# Fitting a nanobody to a polar site on an NlpC/P60 domain

A surface of charged side chains and exposed backbone is already well served by water. A binder must replace the hydrogen bonds it displaces while finding nonpolar patches to cover. This was the problem posed by an NlpC/P60 domain-containing protein from Pseudomonas, at a site formed by a short helix, a strand and neighbouring loops.

Target sequence: MHRLLQSARQLVGTPYRWGGTSAKTGFDCSGLLVYLFRKEIGLELPRTTRSMIHQKHRQVPRHALKPGDAVFFSHNGGARVSHVGLYLGDDRFIHAPRSGKTVRIDSLSNSYWDRNFTTARRFRH

Starting nanobody (VHH): EVQLVESGGGLVQPGGSLRLSCAASGFTFSYYKMSWVRQAPGKGLEWIGRIGFSGGTNYNPSLESLVTISRDNSKNTLYLQMNSLRAEDTATYYCARVNNLIIGDNPILKIDVWGQGTTVTVSS

Co-folded model of the target and the binder:
Amino acid sequence: MHRLLQSARQLVGTPYRWGGTSAKTGFDCSGLLVYLFRKEIGLELPRTTRSMIHQKHRQVPRHALKPGDAVFFSHNGGARVSHVGLYLGDDRFIHAPRSGKTVRIDSLSNSYWDRNFTTARRFRH
Amino acid sequence: EVQLVESGGGLVQPGGSLRLSCAASGFTFSYYKMSWVRQAPGKGLEWIGRIGFSGGTNYNPSLESLVTISRDNSKNTLYLQMNSLRAEDTATYYCARVNNLIIGDNPILKIDVWGQGTTVTVSS
Repeated sequence: MHRLLQSARQLVGTPYRWGGTSAKTGFDCSGLLVYLFRKEIGLELPRTTRSMIHQKHRQVPRHALKPGDAVFFSHNGGARVSHVGLYLGDDRFIHAPRSGKTVRIDSLSNSYWDRNFTTARRFRH
Repeated sequence: EVQLVESGGGLVQPGGSLRLSCAASGFTFSYYKMSWVRQAPGKGLEWIGRIGFSGGTNYNPSLESLVTISRDNSKNTLYLQMNSLRAEDTATYYCARVNNLIIGDNPILKIDVWGQGTTVTVSS
């Protein structure tokens, strides 16, 4: 777990790339998690945000989040999940936000991320 | 026992404003998104909006200009501010707790605890 979080923080500033799963060329939101879990945990996550949610994994309530949990968001307050990040603790998460941006850390306490937070999953034991 | 108790309803003139309160007890309030729902006489339930754990809001677009939802986690209280009230806003207003584990596009179906309701009448 410590290695997963350390590796995630070292990726801050990496460019967003649609379909990306490479630290050298960039990540999209789910690609960042696929890369980190493969590298540091040896776990193959599904490639897309929707596929990650369809798998039966432990649902995590927001108040029980632990570092390393995947946090999922909707777009514009809708019901459909479209974005994912990695929880770091203290209401912070790391993610690849969108084209033209870089991997960064944001807060679940921010009004945009708070209203769009949908669910969380714990992939590791 | 989990309870939601609304207050602040009553008679208000058209164009007036009203603030409803909802006192929560029997659970850790800050762990839940909360919602307001209303039901006009003879009509179905109408979702007003939802507030996140830290105050981020989502509103029914048809009511967004009328209402503001807020919460005070230190007081275990949910609020609904309504402005520029019209006769068609006459309804019973329900405080509601959202089950954050339910996935779906119908916000009313995500509600696992309902308050008793408080009645607002907009009339001359």

All structures and rankings came from computational prediction, and none was tested experimentally. Residues are numbered sequentially along each chain, without an antibody scheme.

In the starting model, the binder's CDR1 placed Tyr31 against target His63, while Lys33 hydrogen-bonded to the backbone of target Phe117. In CDR2, the backbone from Phe53 through Gly56 bonded to target Asp114, and Asn58 to the backbone of target Arg115. CDR3 rested Leu101 on target Gln59 and Ile103 on target Thr119.

## CDR1 and CDR2 at the target helix

The design Y31F/G55Y/N58F ranked worse than the start, which remained the running best. It removed the hydroxyl from the ring facing target His63, added bulk to the turn around target Asp114, and took away the amide that had bonded to target Arg115. The complex could not be modelled reliably, and no single replacement could be blamed.

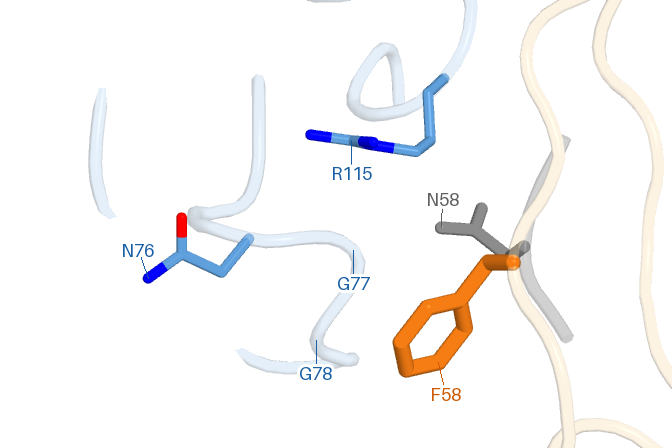
N58F near target Asn76, Gly77, Gly78 and Arg115, with the old side chain gray, the new one orange and target residues blue. In every panel, a dashed line is a polar contact in that particular model; the description keeps to bonds found in a majority of the models.

T57A ranked better and became the running best. Threonine and alanine both only grazed target Arg115, so the contacts did not explain the gain.

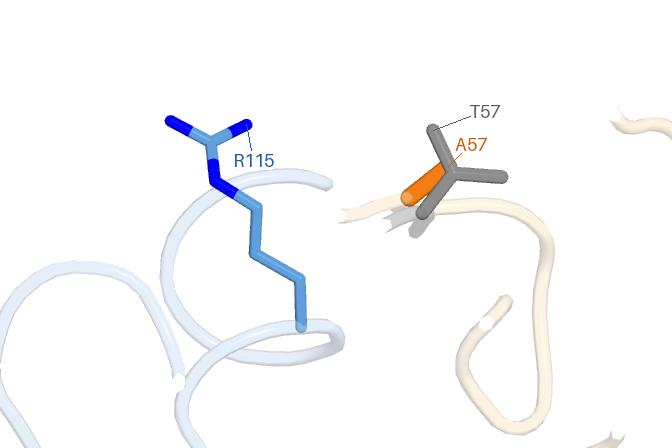
T57A beside target Arg115.

Built on that design, K33W/G56K/N58Q ranked far worse and was dropped. Binder Lys33 had bonded to the backbone of target Asp114, Arg115 and Phe117, Gly56 had bonded to Asp114, and Asn58 had lain against Arg115. No dependable pose emerged. Losing an ammonium group suited to clustered carbonyl oxygens was one plausible cause, and crowding the glycine turn was another.

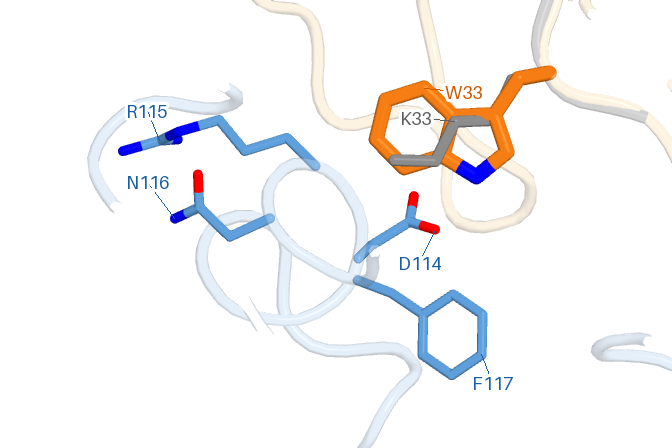
K33W laid onto the earlier design's pose, with target Asp114, Arg115, Asn116 and Phe117.

With K33Y/D105N, the design ranked worse, and neither replacement was kept. Binder Tyr33 hydrogen-bonded to target Arg62 and Asp114 and packed against Asp114 and Phe117, but lacked lysine's bonds to the Arg115 and Phe117 backbone. Binder Asn105 sat more closely on target Ala79. Elsewhere, binder Arg50 switched its bond from target Gly77 to Arg115, and binder Phe53 left target Phe117 for His63. The new contacts apparently did not repay the lost ones, though either replacement could have been responsible.

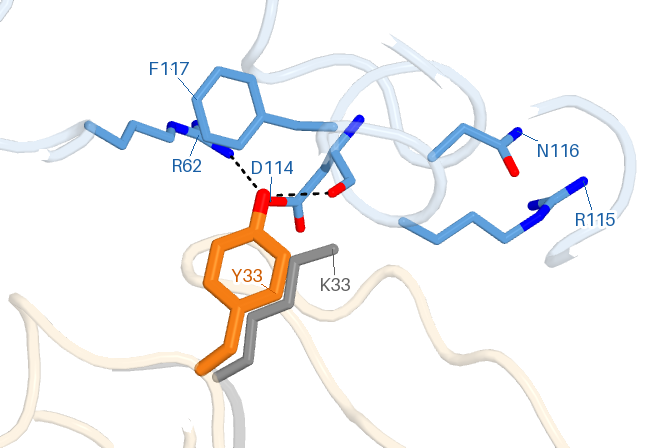
K33Y among target Arg62, Asp114, Arg115 and Phe117.

F53Y ranked about level, leaving the running best unchanged. Either ring lay against target Arg62 and Phe117, and the backbone bond to Asp114 persisted. The pose shifted, bringing binder Asn100 and Pro107 to target Thr118 and binder Asp105 to target His54, without net benefit.

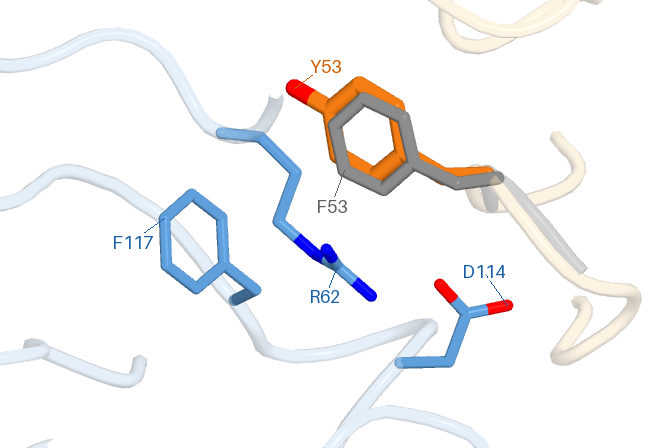
F53Y with target Arg62, Asp114 and Phe117.

The combination Y31S/G56Y/A57Q ranked far worse and was discarded. It removed the ring covering target His63 and enlarged small binder residues beside target Asp114 and Arg115. Glycine allows backbone angles that other residues resist, so strain in the turn was possible, but there was no trustworthy structure to check.

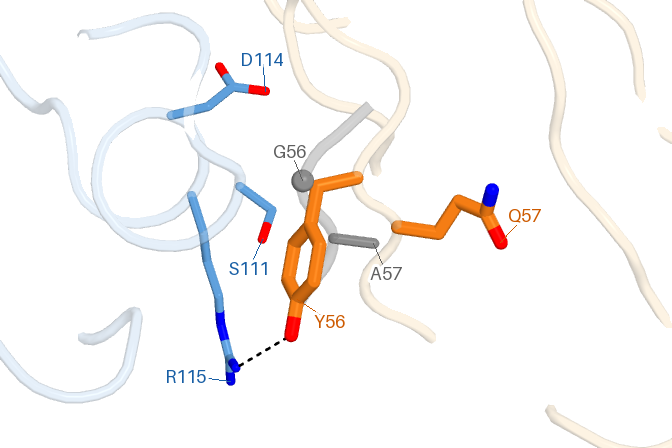
G56Y/A57Q near target Ser111, Asp114 and Arg115.

## CDR3 and its neighbouring loops

Replacing a CDR3 glycine, G104S, gave a design that ranked better and was carried forward with T57A. Contact with target Ala79 was marginal before and after. Serine may have restrained the loop, but the contacts offered no explanation.

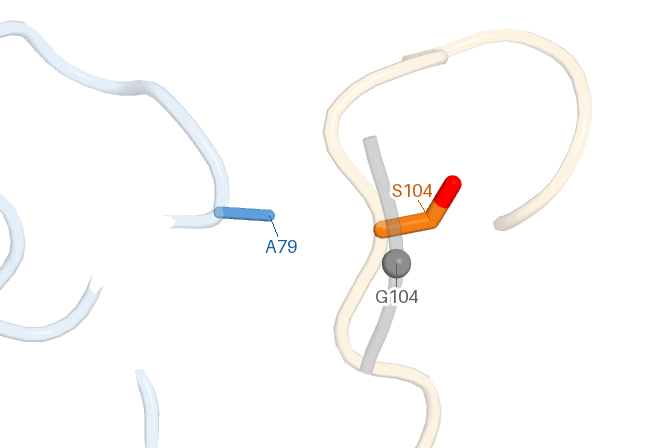
G104S beside target Ala79.

K33L/L101H ranked far worse than this running best and was set aside. Leucine's side chain could not supply the bonds from binder Lys33 to the target backbone, and histidine put a more polar group where binder Leu101 had met target Gln59. With the binder's placement uncertain, either could have mattered.

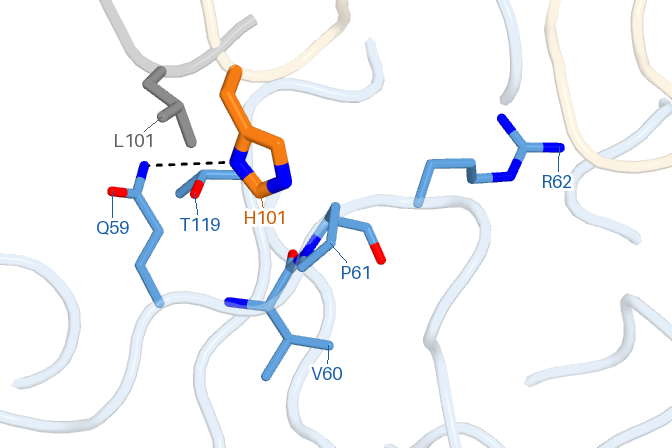
L101H near target Gln59, Val60, Pro61, Arg62 and Thr119.

Y31I/N58Q/S104R also ranked far worse and was not retained. The binder exchanged its ring at target His63 for a branched chain, lengthened the amide beside target Arg115, and gained a long cation near target Ala79. The prediction settled on no credible arrangement, and the effects could not be separated.

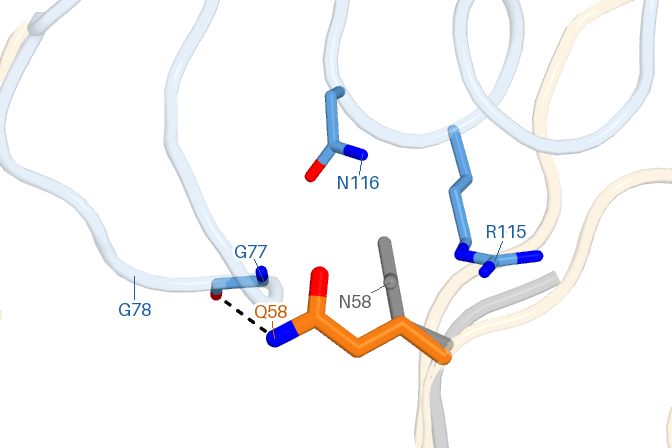
N58Q near target Gly77, Gly78, Arg115 and Asn116.

The pair G55R/I108L ranked better, and both joined the running best. Binder Arg55 kept the backbone bond to target Asp114 and added packing against Ser111, whereas position 108 made no lasting target contact with either side chain. Binder Asn100 gained a bond to the backbone of target Thr118, while Lys33 lost its bond to that of Asp114. The added packing may have helped, but an indirect contribution from Leu108 could not be excluded.

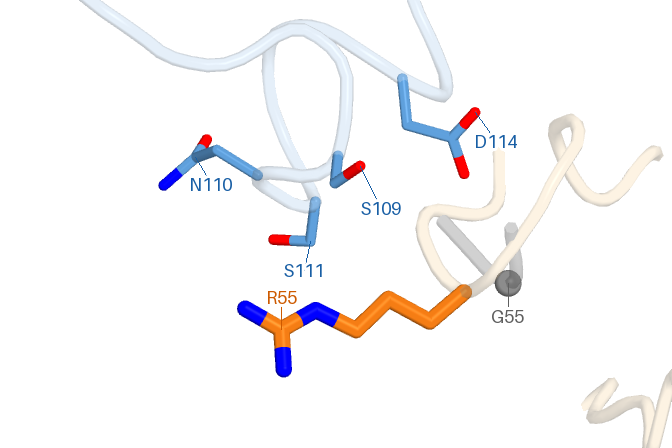
G55R with target Ser109, Asn110, Ser111 and Asp114.

L101F left the ranking essentially unchanged and was not adopted at this step. The ring covered target Gln59 and Pro61 as leucine had, although the binder's backbone bond to Gln59 disappeared. This patch seemed to accept either hydrophobic shape.

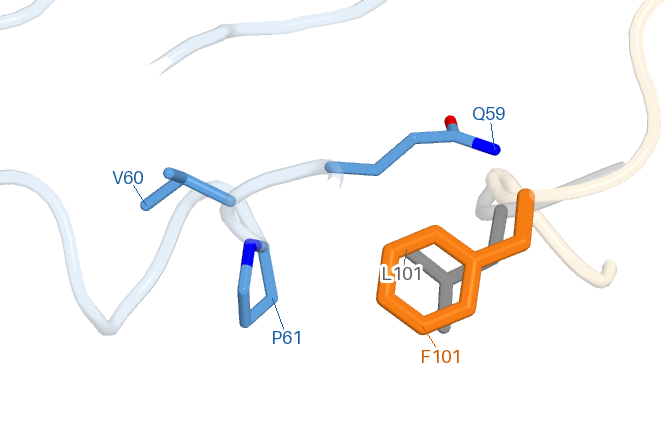
L101F beside target Gln59, Val60 and Pro61.

When G52D/N100F was tried, it ranked far worse and was rejected. Binder Gly52 had sat just within reach of target Asp114 and Arg115, and Asn100 had bonded to the backbone of target Thr118. Repulsion between neighbouring carboxylates or crowding by the new ring could have contributed, but no reliable pose showed either.

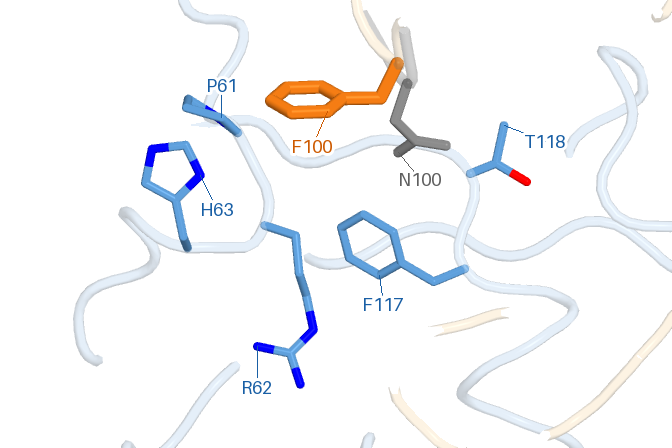
N100F laid onto the earlier design's pose, with target Pro61, Arg62, His63, Phe117 and Thr118.

## The target's loops and strand

On its own, D105S ranked worse, so aspartate stayed. Binder Asp105 had packed against target Ala79 and bonded to its backbone, whereas the shorter serine scarcely reached it. Bonds from binder Arg50, Asn100 and Leu101 to target Asn76, Thr118 and Gln59, respectively, also vanished, suggesting that Asp105 helped seat the wider interface.

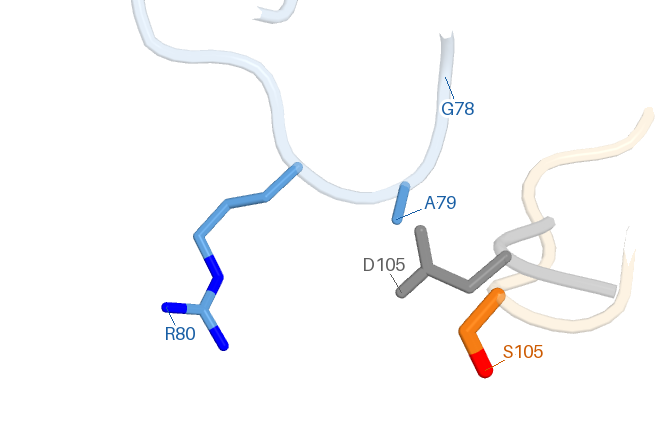
D105S beside target Gly78, Ala79 and Arg80.

N58E likewise ranked worse, and asparagine was retained. Both residues packed against target Asn76 and Arg115, but glutamate traded the bonds to their backbone for one to Gly77. An amide can donate hydrogen bonds to carbonyls and a carboxylate cannot, which probably contributed to the loss.

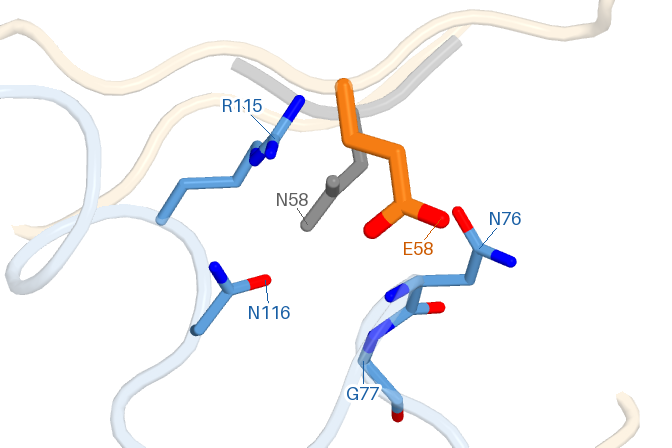
N58E among target Asn76, Gly77, Arg115 and Asn116.

F53Y/N100P/L101F ranked better and became the running best. Binder Tyr53 kept its contacts with target Arg62 and Asp114 but no longer covered Phe117. Pro100 gave up the bond to target Thr118, and Phe101 packed against target Gln59 and Pro61 without the backbone bond to Gln59. These losses did not explain the gain. Proline may have stiffened CDR3 favourably, since each aromatic replacement had been neutral alone, but it was never tested separately.

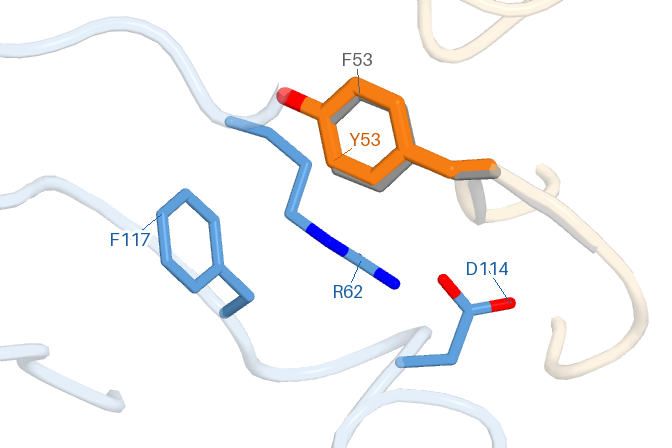
F53Y near target Arg62, Asp114 and Phe117.

## The whole interface

The best design overall carried F53Y/G55R/T57A/N100P/L101F/G104S/I108L. It ranked far better than the start, and its interface was predicted with confidence.

Final sequence: EVQLVESGGGLVQPGGSLRLSCAASGFTFSYYKMSWVRQAPGKGLEWIGRIGYSRGANYNPSLESLVTISRDNSKNTLYLQMNSLRAEDTATYYCARVNPFIISDNPLLKIDVWGQGTTVTVSS

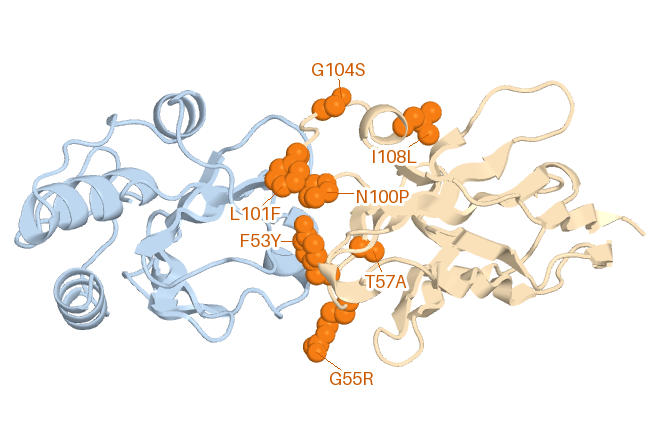
The final complex, with the target pale blue, the binder pale orange and side chains that differ from the start as orange spheres.

The predictions favoured a binder that wrapped target Asp114 in the backbone of CDR2 positions 53 to 56 and met exposed target backbone with polar side chains. In the final model, binder Lys33 bonded to target Arg115 and Phe117, Arg50 to Asn76 and Gly77, Lys110 to Gly77, and Asp105 to Ala79. Around these bonds, the favoured packing came from aromatic rings at binder 31 and 53 on target His63 and Arg62, Arg55 on Ser111, Asn58 on Asn76 and Arg115, leucine or phenylalanine at 101 on Gln59 and Pro61, and Ile103 on Ala79 and Thr119. Alanine at binder 57 and serine at 104 were preferred despite little contact.

The predictions directly disfavoured glutamate at binder 58 and serine at 105. Every design that replaced binder Tyr31, Lys33, Gly52 or Gly56 also ranked worse, so these residues looked safest left alone, although each had been changed only alongside others.